# Fitting a minibinder to the helices of an amino acid transport protein

How does a small protein grip a surface that is mostly oily? The site on this target, an amino acid transport protein, is built from helices rich in leucine, isoleucine and phenylalanine, with a few polar and charged groups among them. Nonpolar side chains attract without much sense of direction, so a binder must match their shape while finding partners or water for the polar groups.

The target sequence is: METADIFLSLLFGCIGFAYFMYGRRRKNIVTRYCGIAMILYPYLASSAWEMLAVGVGLMIVPRFVEL

The starting binder, with 82 residues in two main helices, is: NPEEKEKLKLEEIITKLKMIAVTIHTLIVIYVAADIIKEYPDNPIIVIIAISIASIVIKKHIKKFKKILKELKEVEKKLEQQ

Computed backbone of the complex, before any changes:
């Protein structure tokens, strides 16, 4: 088990939690679900590079998507 | 060998940080699942999905935690031999 996978999972988990809380307070469903996805997606990713790419993508999504 | 001892001490610290990281991530998952359940208490489908996902994550984190604990014990054993 790689050390990078564990720390990247925590990093994006913390960012995802912040997004979840922010989206909950601002009633922004896109930010909220992006937060949930960041918390959960590390279990689907097969490599640290995949974790990084998907995590950065999820951080960007709320800037371009409005519901 | 002082270089080896210093390397083992760093490995011990990193391993302890890994245990903390898994614990924090588990707590985040539990909190978010509980919050979703509170928001949609009358929808049993959402509740079942939230509990199922949380259970899968917790099982995986327990396996990771046990593996990291074995690594910590090995590093501590090597430090005692120094």
């Amino acid at each position: 088990m790689e050390t990078a996978d564990i720390f990247l999972s925590l990093l994006f988990g913390c960012i995802g939690f912040a997004y979840f809380m922010y989206g909950r307070r601002r009633k922004n469903i896109v930010t909220r679900y992006c937060g949930i996805a960041m918390i959960l997606y590390p279990y689907l990713a097969s490599s640290a590079w995949e974790m990084l790419a998907v995590g950065v993508g999820l951080m960007i999504v709320p800037r371009f998507v409005e519901l | 060998n002082p270089e080896e001892k210093e390397k083992l001490k760093l490995e011990e610290i990193i391993t302890k940080l890994k245990m903390i990281a898994v614990t924090i991530h588990t707590l985040i998952v539990i909190y978010v699942a509980a919050d979703i359940i509170k928001e949609y208490p009358d929808n049993p489908i959402i509740v079942i999905i939230a509990i199922s996902i949380a259970s899968i994550v917790i099982k995986k984190h327990i396996k990771k935690f046990k593996k990291i604990l074995k690594e910590l014990k090995e590093v501590e054993k090597k430090l005692e031999q120094q």

All structures here are computed, and every verdict on binding is a prediction drawn from a modelled interface, with nothing measured. Each design is made from the best one so far, called the reference, and compared with it.

## V22I and V57A

Binder V22 grazes target I6, and binder V57 rests against target Y43. Is a design with V22I and V57A predicted to be a stronger binder, a weaker one, or unchanged?

A stronger binder, by prediction, and it becomes the reference. I22 now packs against target I6, while A57 still meets the tyrosine. The extra carbon at 22 may fill a gap, or the smaller residue at 57 may ease crowding, but the effects cannot be separated.

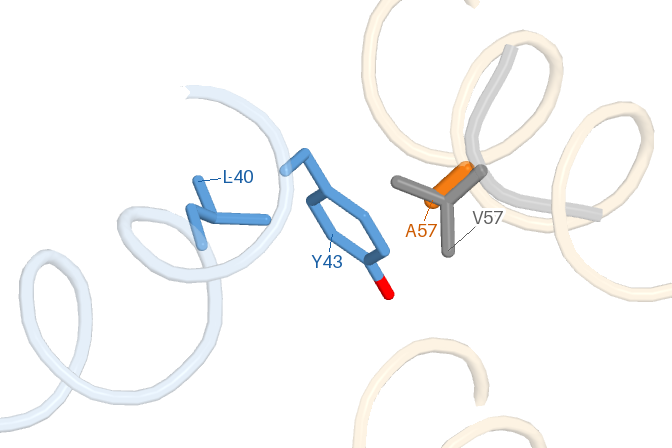
V57A beside target L40 and Y43, with the old side chain gray, the new one orange and target residues blue. Here and below, any dashes link polar atoms that lie close in one sampled model; only those that persist from model to model count as bonds in the text.

## I53K

Binder I53 lies against target L40. What does I53K do to predicted binding?

It reduces it, so I53 stays. The lysine makes no lasting contact, and binder H25 also loses its packing with target Y43. A charged tip is probably a poor substitute for a branched hydrocarbon next to leucine.

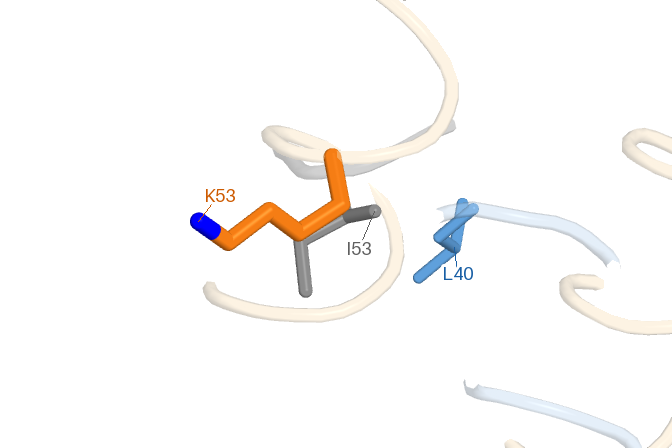
I53K near target L40.

## K18N, A21I, I36F and K60E

Binder K18 spans target T3, I6 and F7, and A21 nestles against F7 and L10. Binder I36 meets target F20, while K60 brushes Y43. How does this design compare with the reference in expected affinity?

It falls far short and is set aside. The model cannot place the binder reliably, so there are no new contacts to read. Crowding at 21 is one possibility among several.

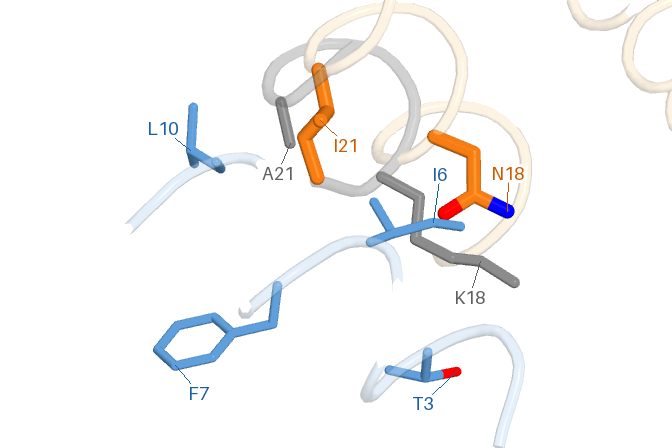
A21I and K18N with target T3, I6, F7 and L10.

## K18F, Y31L, E39Y and A57W

Binder K18 lies along target T3, I6 and F7, Y31 meets F17, E39 forms a salt bridge with R32, and A57 touches Y43. Keep these mutations, cut them, or stay indifferent?

Cut them: predicted binding is much worse, and the binding arrangement is uncertain. Losing a charge pair and adding bulky rings could each hurt, but no single mutation can be blamed.

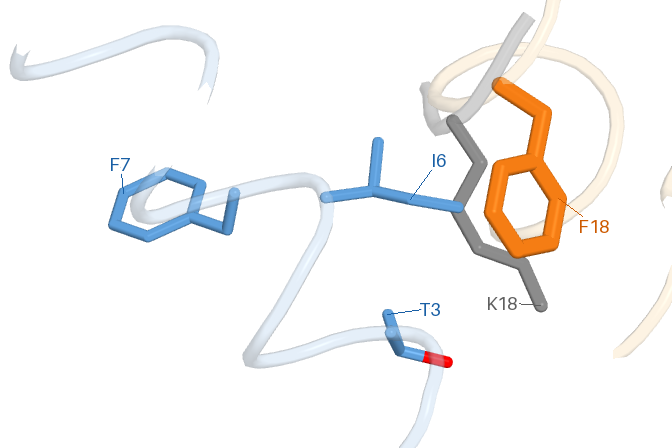
K18F with target T3, I6 and F7.

## E3S, I45K, K77E and E80A

None of these binder residues has a lasting contact with the target. Should we expect stronger binding, weaker binding, or no change?

Stronger binding is predicted, and all four are carried forward. The new residues make no lasting contact either, so the interface does not explain the gain.

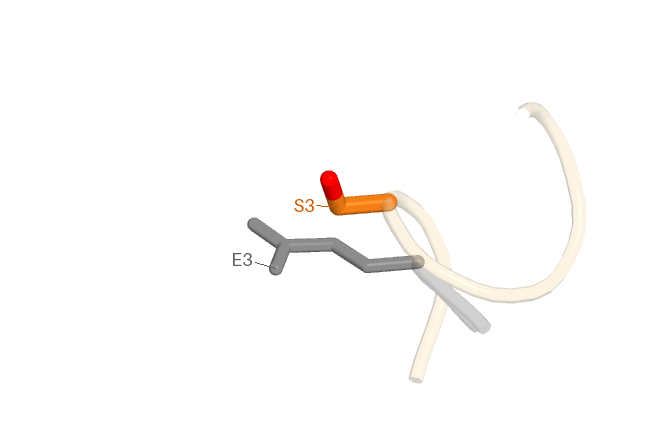
E3S, with no target residue close enough to draw.

## K60P

Binder K60, in the second helix, only skims target Y43. What follows for predicted binding when it becomes proline?

Binding is predicted to drop, and the lysine stays. P60 has no steady partner, and binder K18 gains a hydrogen bond to target T3 while losing its packing on F7. Proline cannot donate the backbone hydrogen bond a helix needs, so it may distort the binder.

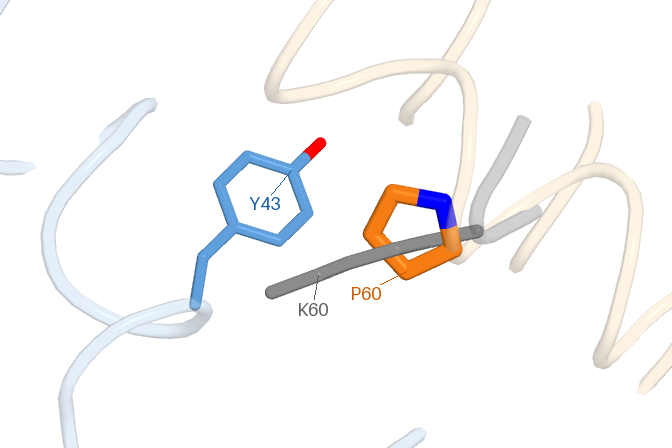
K60P near target Y43.

## K18L, H25T, D35V and A57I

Binder K18 covers target T3, I6 and F7, and A57 touches Y43. Binder H25 packs against target S9 and Y43 and hydrogen-bonds to the backbone of I39, while D35 touches F20 and pairs with R24. How does the design's expected affinity compare?

It is far below the reference's, and the design is dropped. No trustworthy complex emerges. Threonine may be too short to replace the histidine, though the other changes obscure the cause.

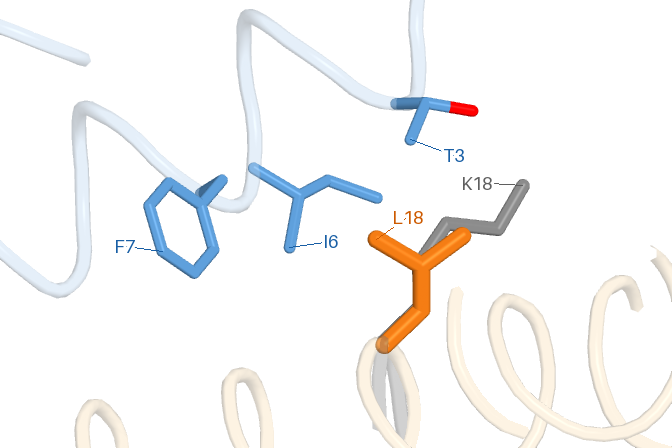
K18L with target T3, I6 and F7.

## S52T, K60I and K78E

Binder S52 and K78 have no steady target partners, and K60 brushes target Y43. Are these mutations worth keeping?

Yes: predicted binding improves, making this the reference. I60 still only brushes the tyrosine, T52 and E78 remain unengaged, and binder K18 gains a hydrogen bond to target T3. Isoleucine may suit an aromatic neighbour better than lysine does, but its contribution is not isolated.

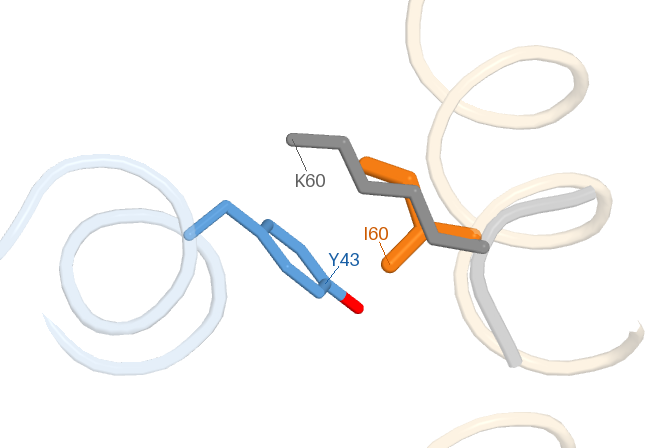
K60I near target Y43.

## I14Y and H61R

Binder I14 lightly touches target T3 and F7, while H61 both packs against target Y43 and hydrogen-bonds to it. Is the predicted result stronger, weaker, or the same?

Much weaker, with no dependable placement of the binder, so neither mutation is kept. Arginine may fail to reproduce histidine's compact fit, or tyrosine may be too large at 14.

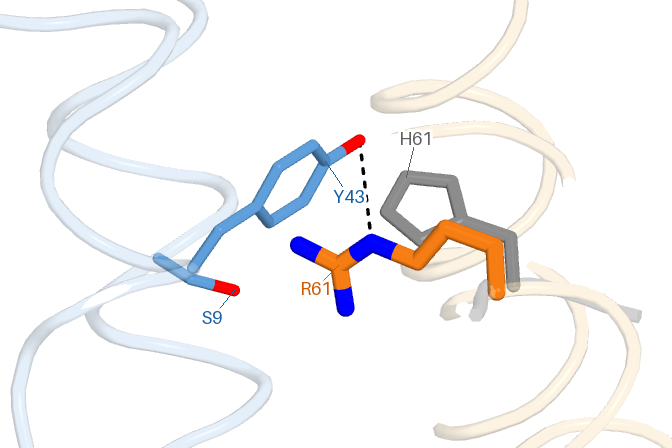
H61R with target S9 and Y43.

## K18Y, A21S, V29I and D35H

Binder K18 packs along target T3, I6 and F7, hydrogen-bonding to T3, and A21 meets F7 and L10. Binder V29 grazes target I39 and Y43, and D35 contacts F20 and R24. What is the predicted consequence for binding?

A large reduction, and the reference stands. The modelled complex is too uncertain to interpret. Serine's hydroxyl may sit poorly among oily neighbours, but this design cannot single it out.

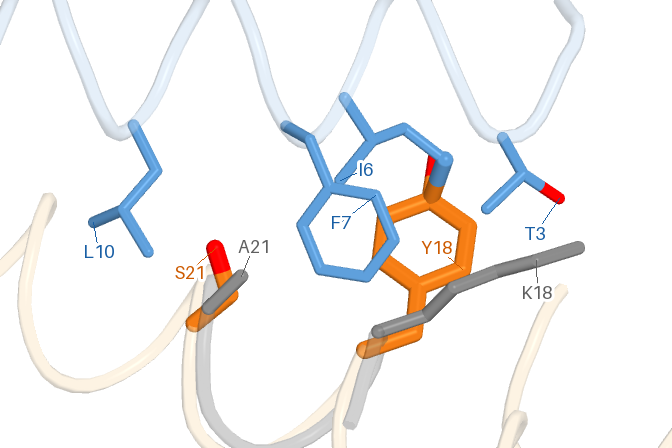
K18Y and A21S with target T3, I6, F7 and L10.

## K64Q

Binder K64 makes no persistent contact with the target. How does K64Q compare with the reference in predicted affinity?

It outperforms the reference and replaces it. Q64 packs against target M1, and binder E71 no longer sits close to the like-charged target E2, although K18 loses its hydrogen bond to target T3. The new packing and reduced repulsion may both help.

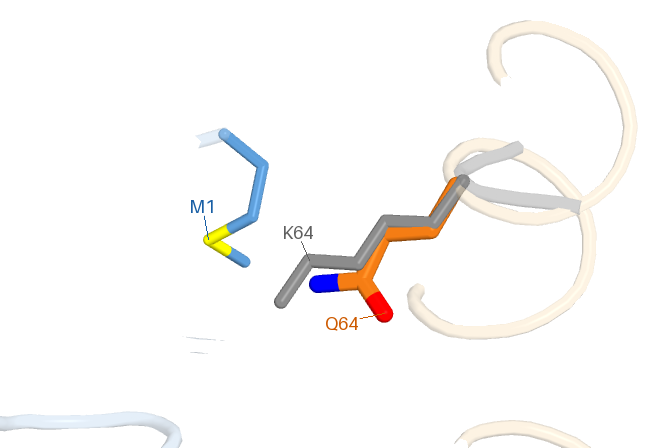
K64Q beside target M1.

## T26H, I68A and L69E

Binder T26 and L69 have no lasting target contacts, and I68 just reaches target I6. Keep, cut, or indifferent?

Cut, since predicted binding worsens. H26 grazes target Y43, while A68 and E69 have no steady partners. Binder H25 gains packing with target P42, and V29 with L40 and Y43, but binder A57 and H61 lose their hold on that tyrosine, hydrogen bond included. The new contacts apparently do not repay the loss.

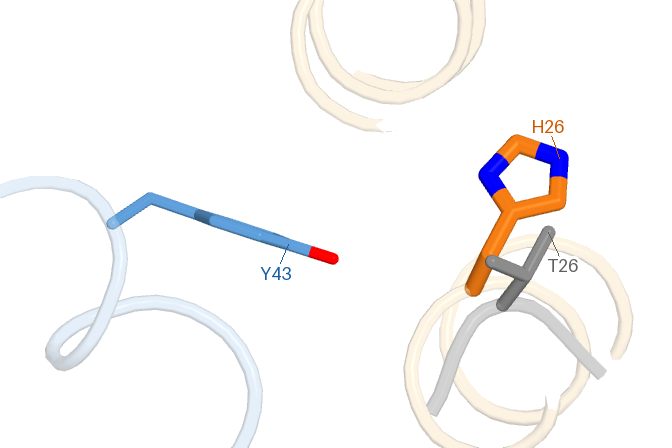
T26H near target Y43.

## A21L

Binder A21 sits against target F7 and L10. Is leucine there predicted to strengthen binding, weaken it, or change nothing?

It is predicted to weaken binding greatly, so alanine stays. L21 keeps both partners and adds target I6. Binder K18 and H25 gain hydrogen bonds to target T3 and Y43, respectively, but lose packing on F7 and S9. The larger side chain probably wedges the helices out of their close fit, despite touching more.

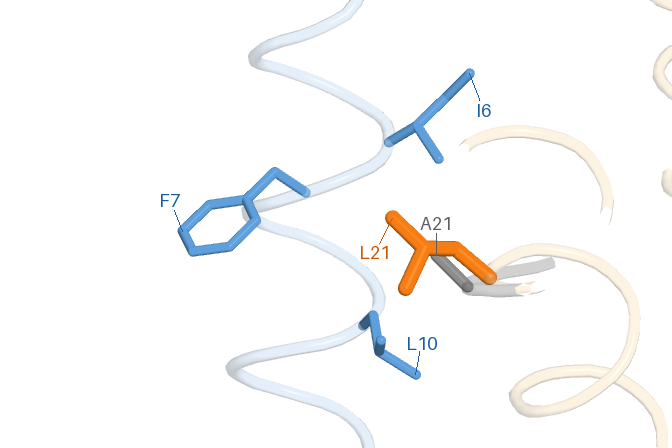
A21L with target I6, F7 and L10.

## A21K, D35S and Y40N

Binder A21 meets target F7 and L10, D35 touches F20 and pairs with R24, and Y40, in a loop, skims R32. What happens to predicted binding?

It falls sharply, no reliable complex is found, and the design is discarded. A long, charged lysine at 21 is a plausible cause, given the result with leucine, but is not tested alone.

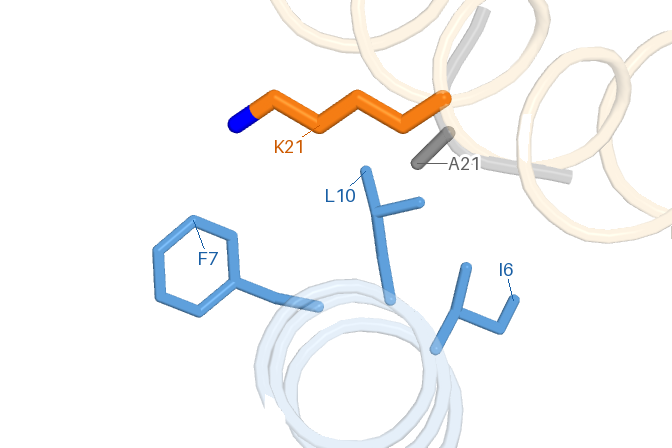
A21K with target I6, F7 and L10.

## L10A, D35A, I48K and I51S

Binder L10, I48 and I51 lack steady target contacts, while D35 packs against target F20 and R24 and forms a salt bridge with the arginine. How does this design's expected affinity compare?

It beats the reference, and all four mutations are carried forward. A35 retains only the contact with target F20, the other new residues remain unengaged, and binder Q64 loses target M1. These contacts do not explain the gain, although binder E39 pairs with target R24 in this design and may compensate for the lost aspartate.

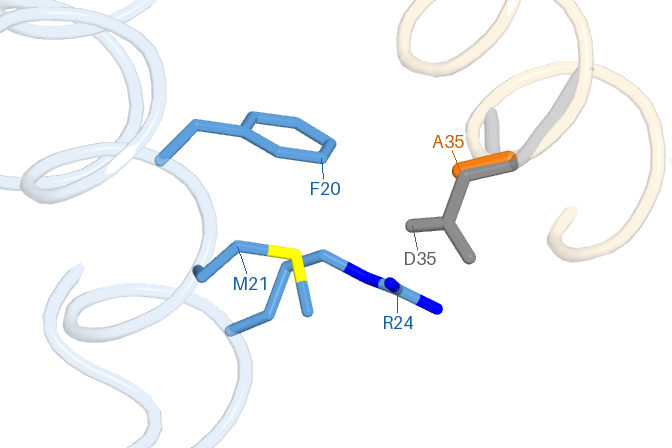
D35A with target F20, M21 and R24.

## A21I, I28V, A35Q and A57K

Binder A21 touches target F7 and L10, and I28 packs among C14, F17 and I39. Binder A35 meets target F20, and A57 meets Y43. Should these mutations stay?

No: predicted binding is far worse, and the binder's position is in doubt. Enlarging the alanines may crowd the interface, and valine may leave a gap at 28, but the causes are entangled.

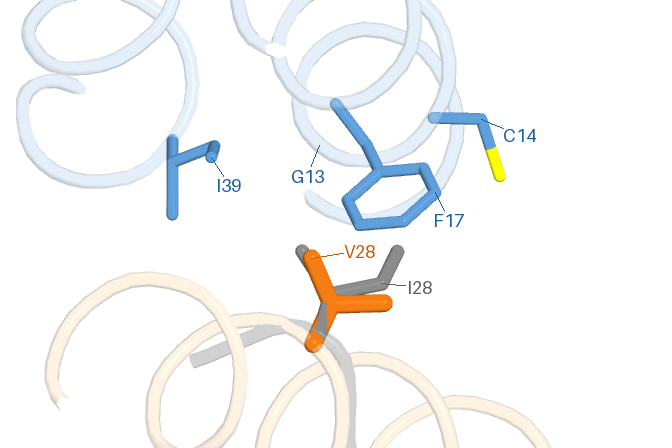
I28V with target G13, C14, F17 and I39.

## E39G

Binder E39 forms salt bridges with target R24 and R32. Does glycine give a stronger predicted binder, a weaker one, or no change?

A weaker one, by prediction, so glutamate stays. G39 has no lasting contact, binder Y31 gains packing with target M21, and binder I60 loses Y43. The missing charge pairs are the likely cost, and glycine may also loosen the helix.

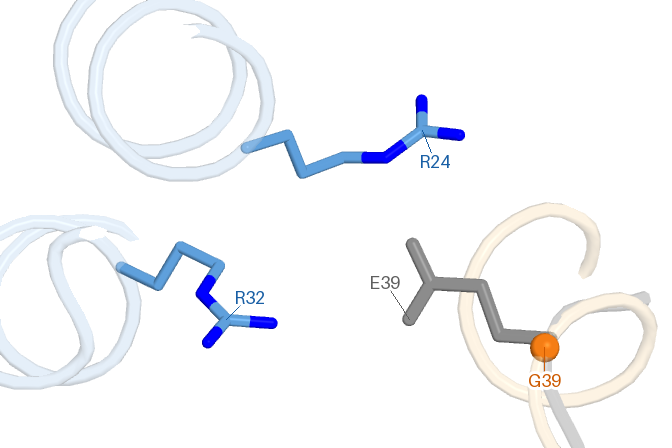
E39G with target R24 and R32.

## Y40K

Binder Y40 only brushes target R32. What does Y40K mean for predicted binding?

It is essentially unaltered, and the reference is retained. K40 has no steady partner, while binder H25 gains packing with target P42. The tyrosine's glancing contact probably contributes little.

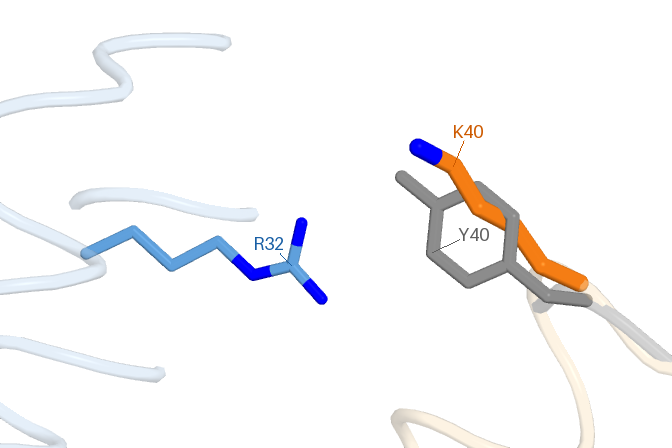
Y40K near target R32.

## What this target wants from a binder

The best design is the one that adds L10A, D35A, I48K and I51S to the mutations already kept. Its modelled interface is confident, and it is predicted to bind far better than the start.

Its sequence is: NPSEKEKLKAEEIITKLKMIAITIHTLIVIYVAAAIIKEYPDNPKIVKIASTIASIAIKIHIKQFKKILKELKEVEEELAQQ

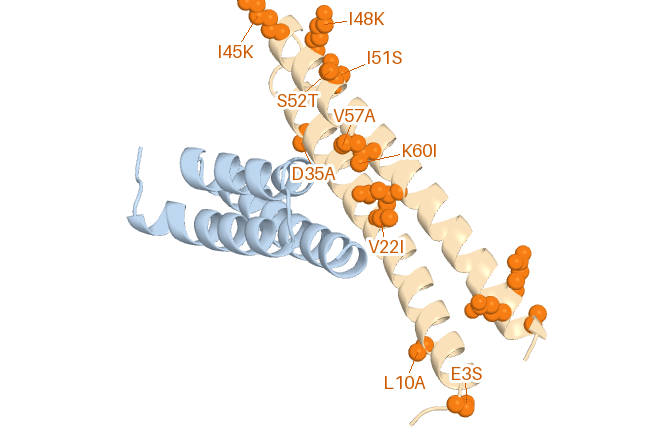
The final complex, with the target pale blue, the binder pale orange and side chains that differ from the start as orange spheres.

The predictions favor a closely fitted, mostly nonpolar first helix. Binder L17, A21, I22 and I24 cover target I6, F7 and L10, while binder I28, Y31, V32, A35 and I36 cover the stretch around target C14, F17 and F20. Position 21 appears to need alanine: leucine alone is very costly, and every other replacement occurs in a design that fares far worse.

On the second helix, the predictions favor a hydrophobic side chain at 53 against target L40. Binder A57, I60 and H61 gather around target Y43, with H61 supplying a hydrogen bond. Neutral glutamine is preferred to lysine at binder position 64.

Among polar residues, an acid at binder position 39 is favored for target R24 and R32, while the acid at 35 can be spared. Binder K18, along target T3, I6 and F7, and H25, bonded to the backbone of target I39, seem worth preserving, though neither is changed alone.

The predictions argue against bulk at binder position 21, lysine at 53, proline at 60 and glycine at 39. They also warrant caution about changing several interface residues at once, or judging a mutation by its added contacts alone.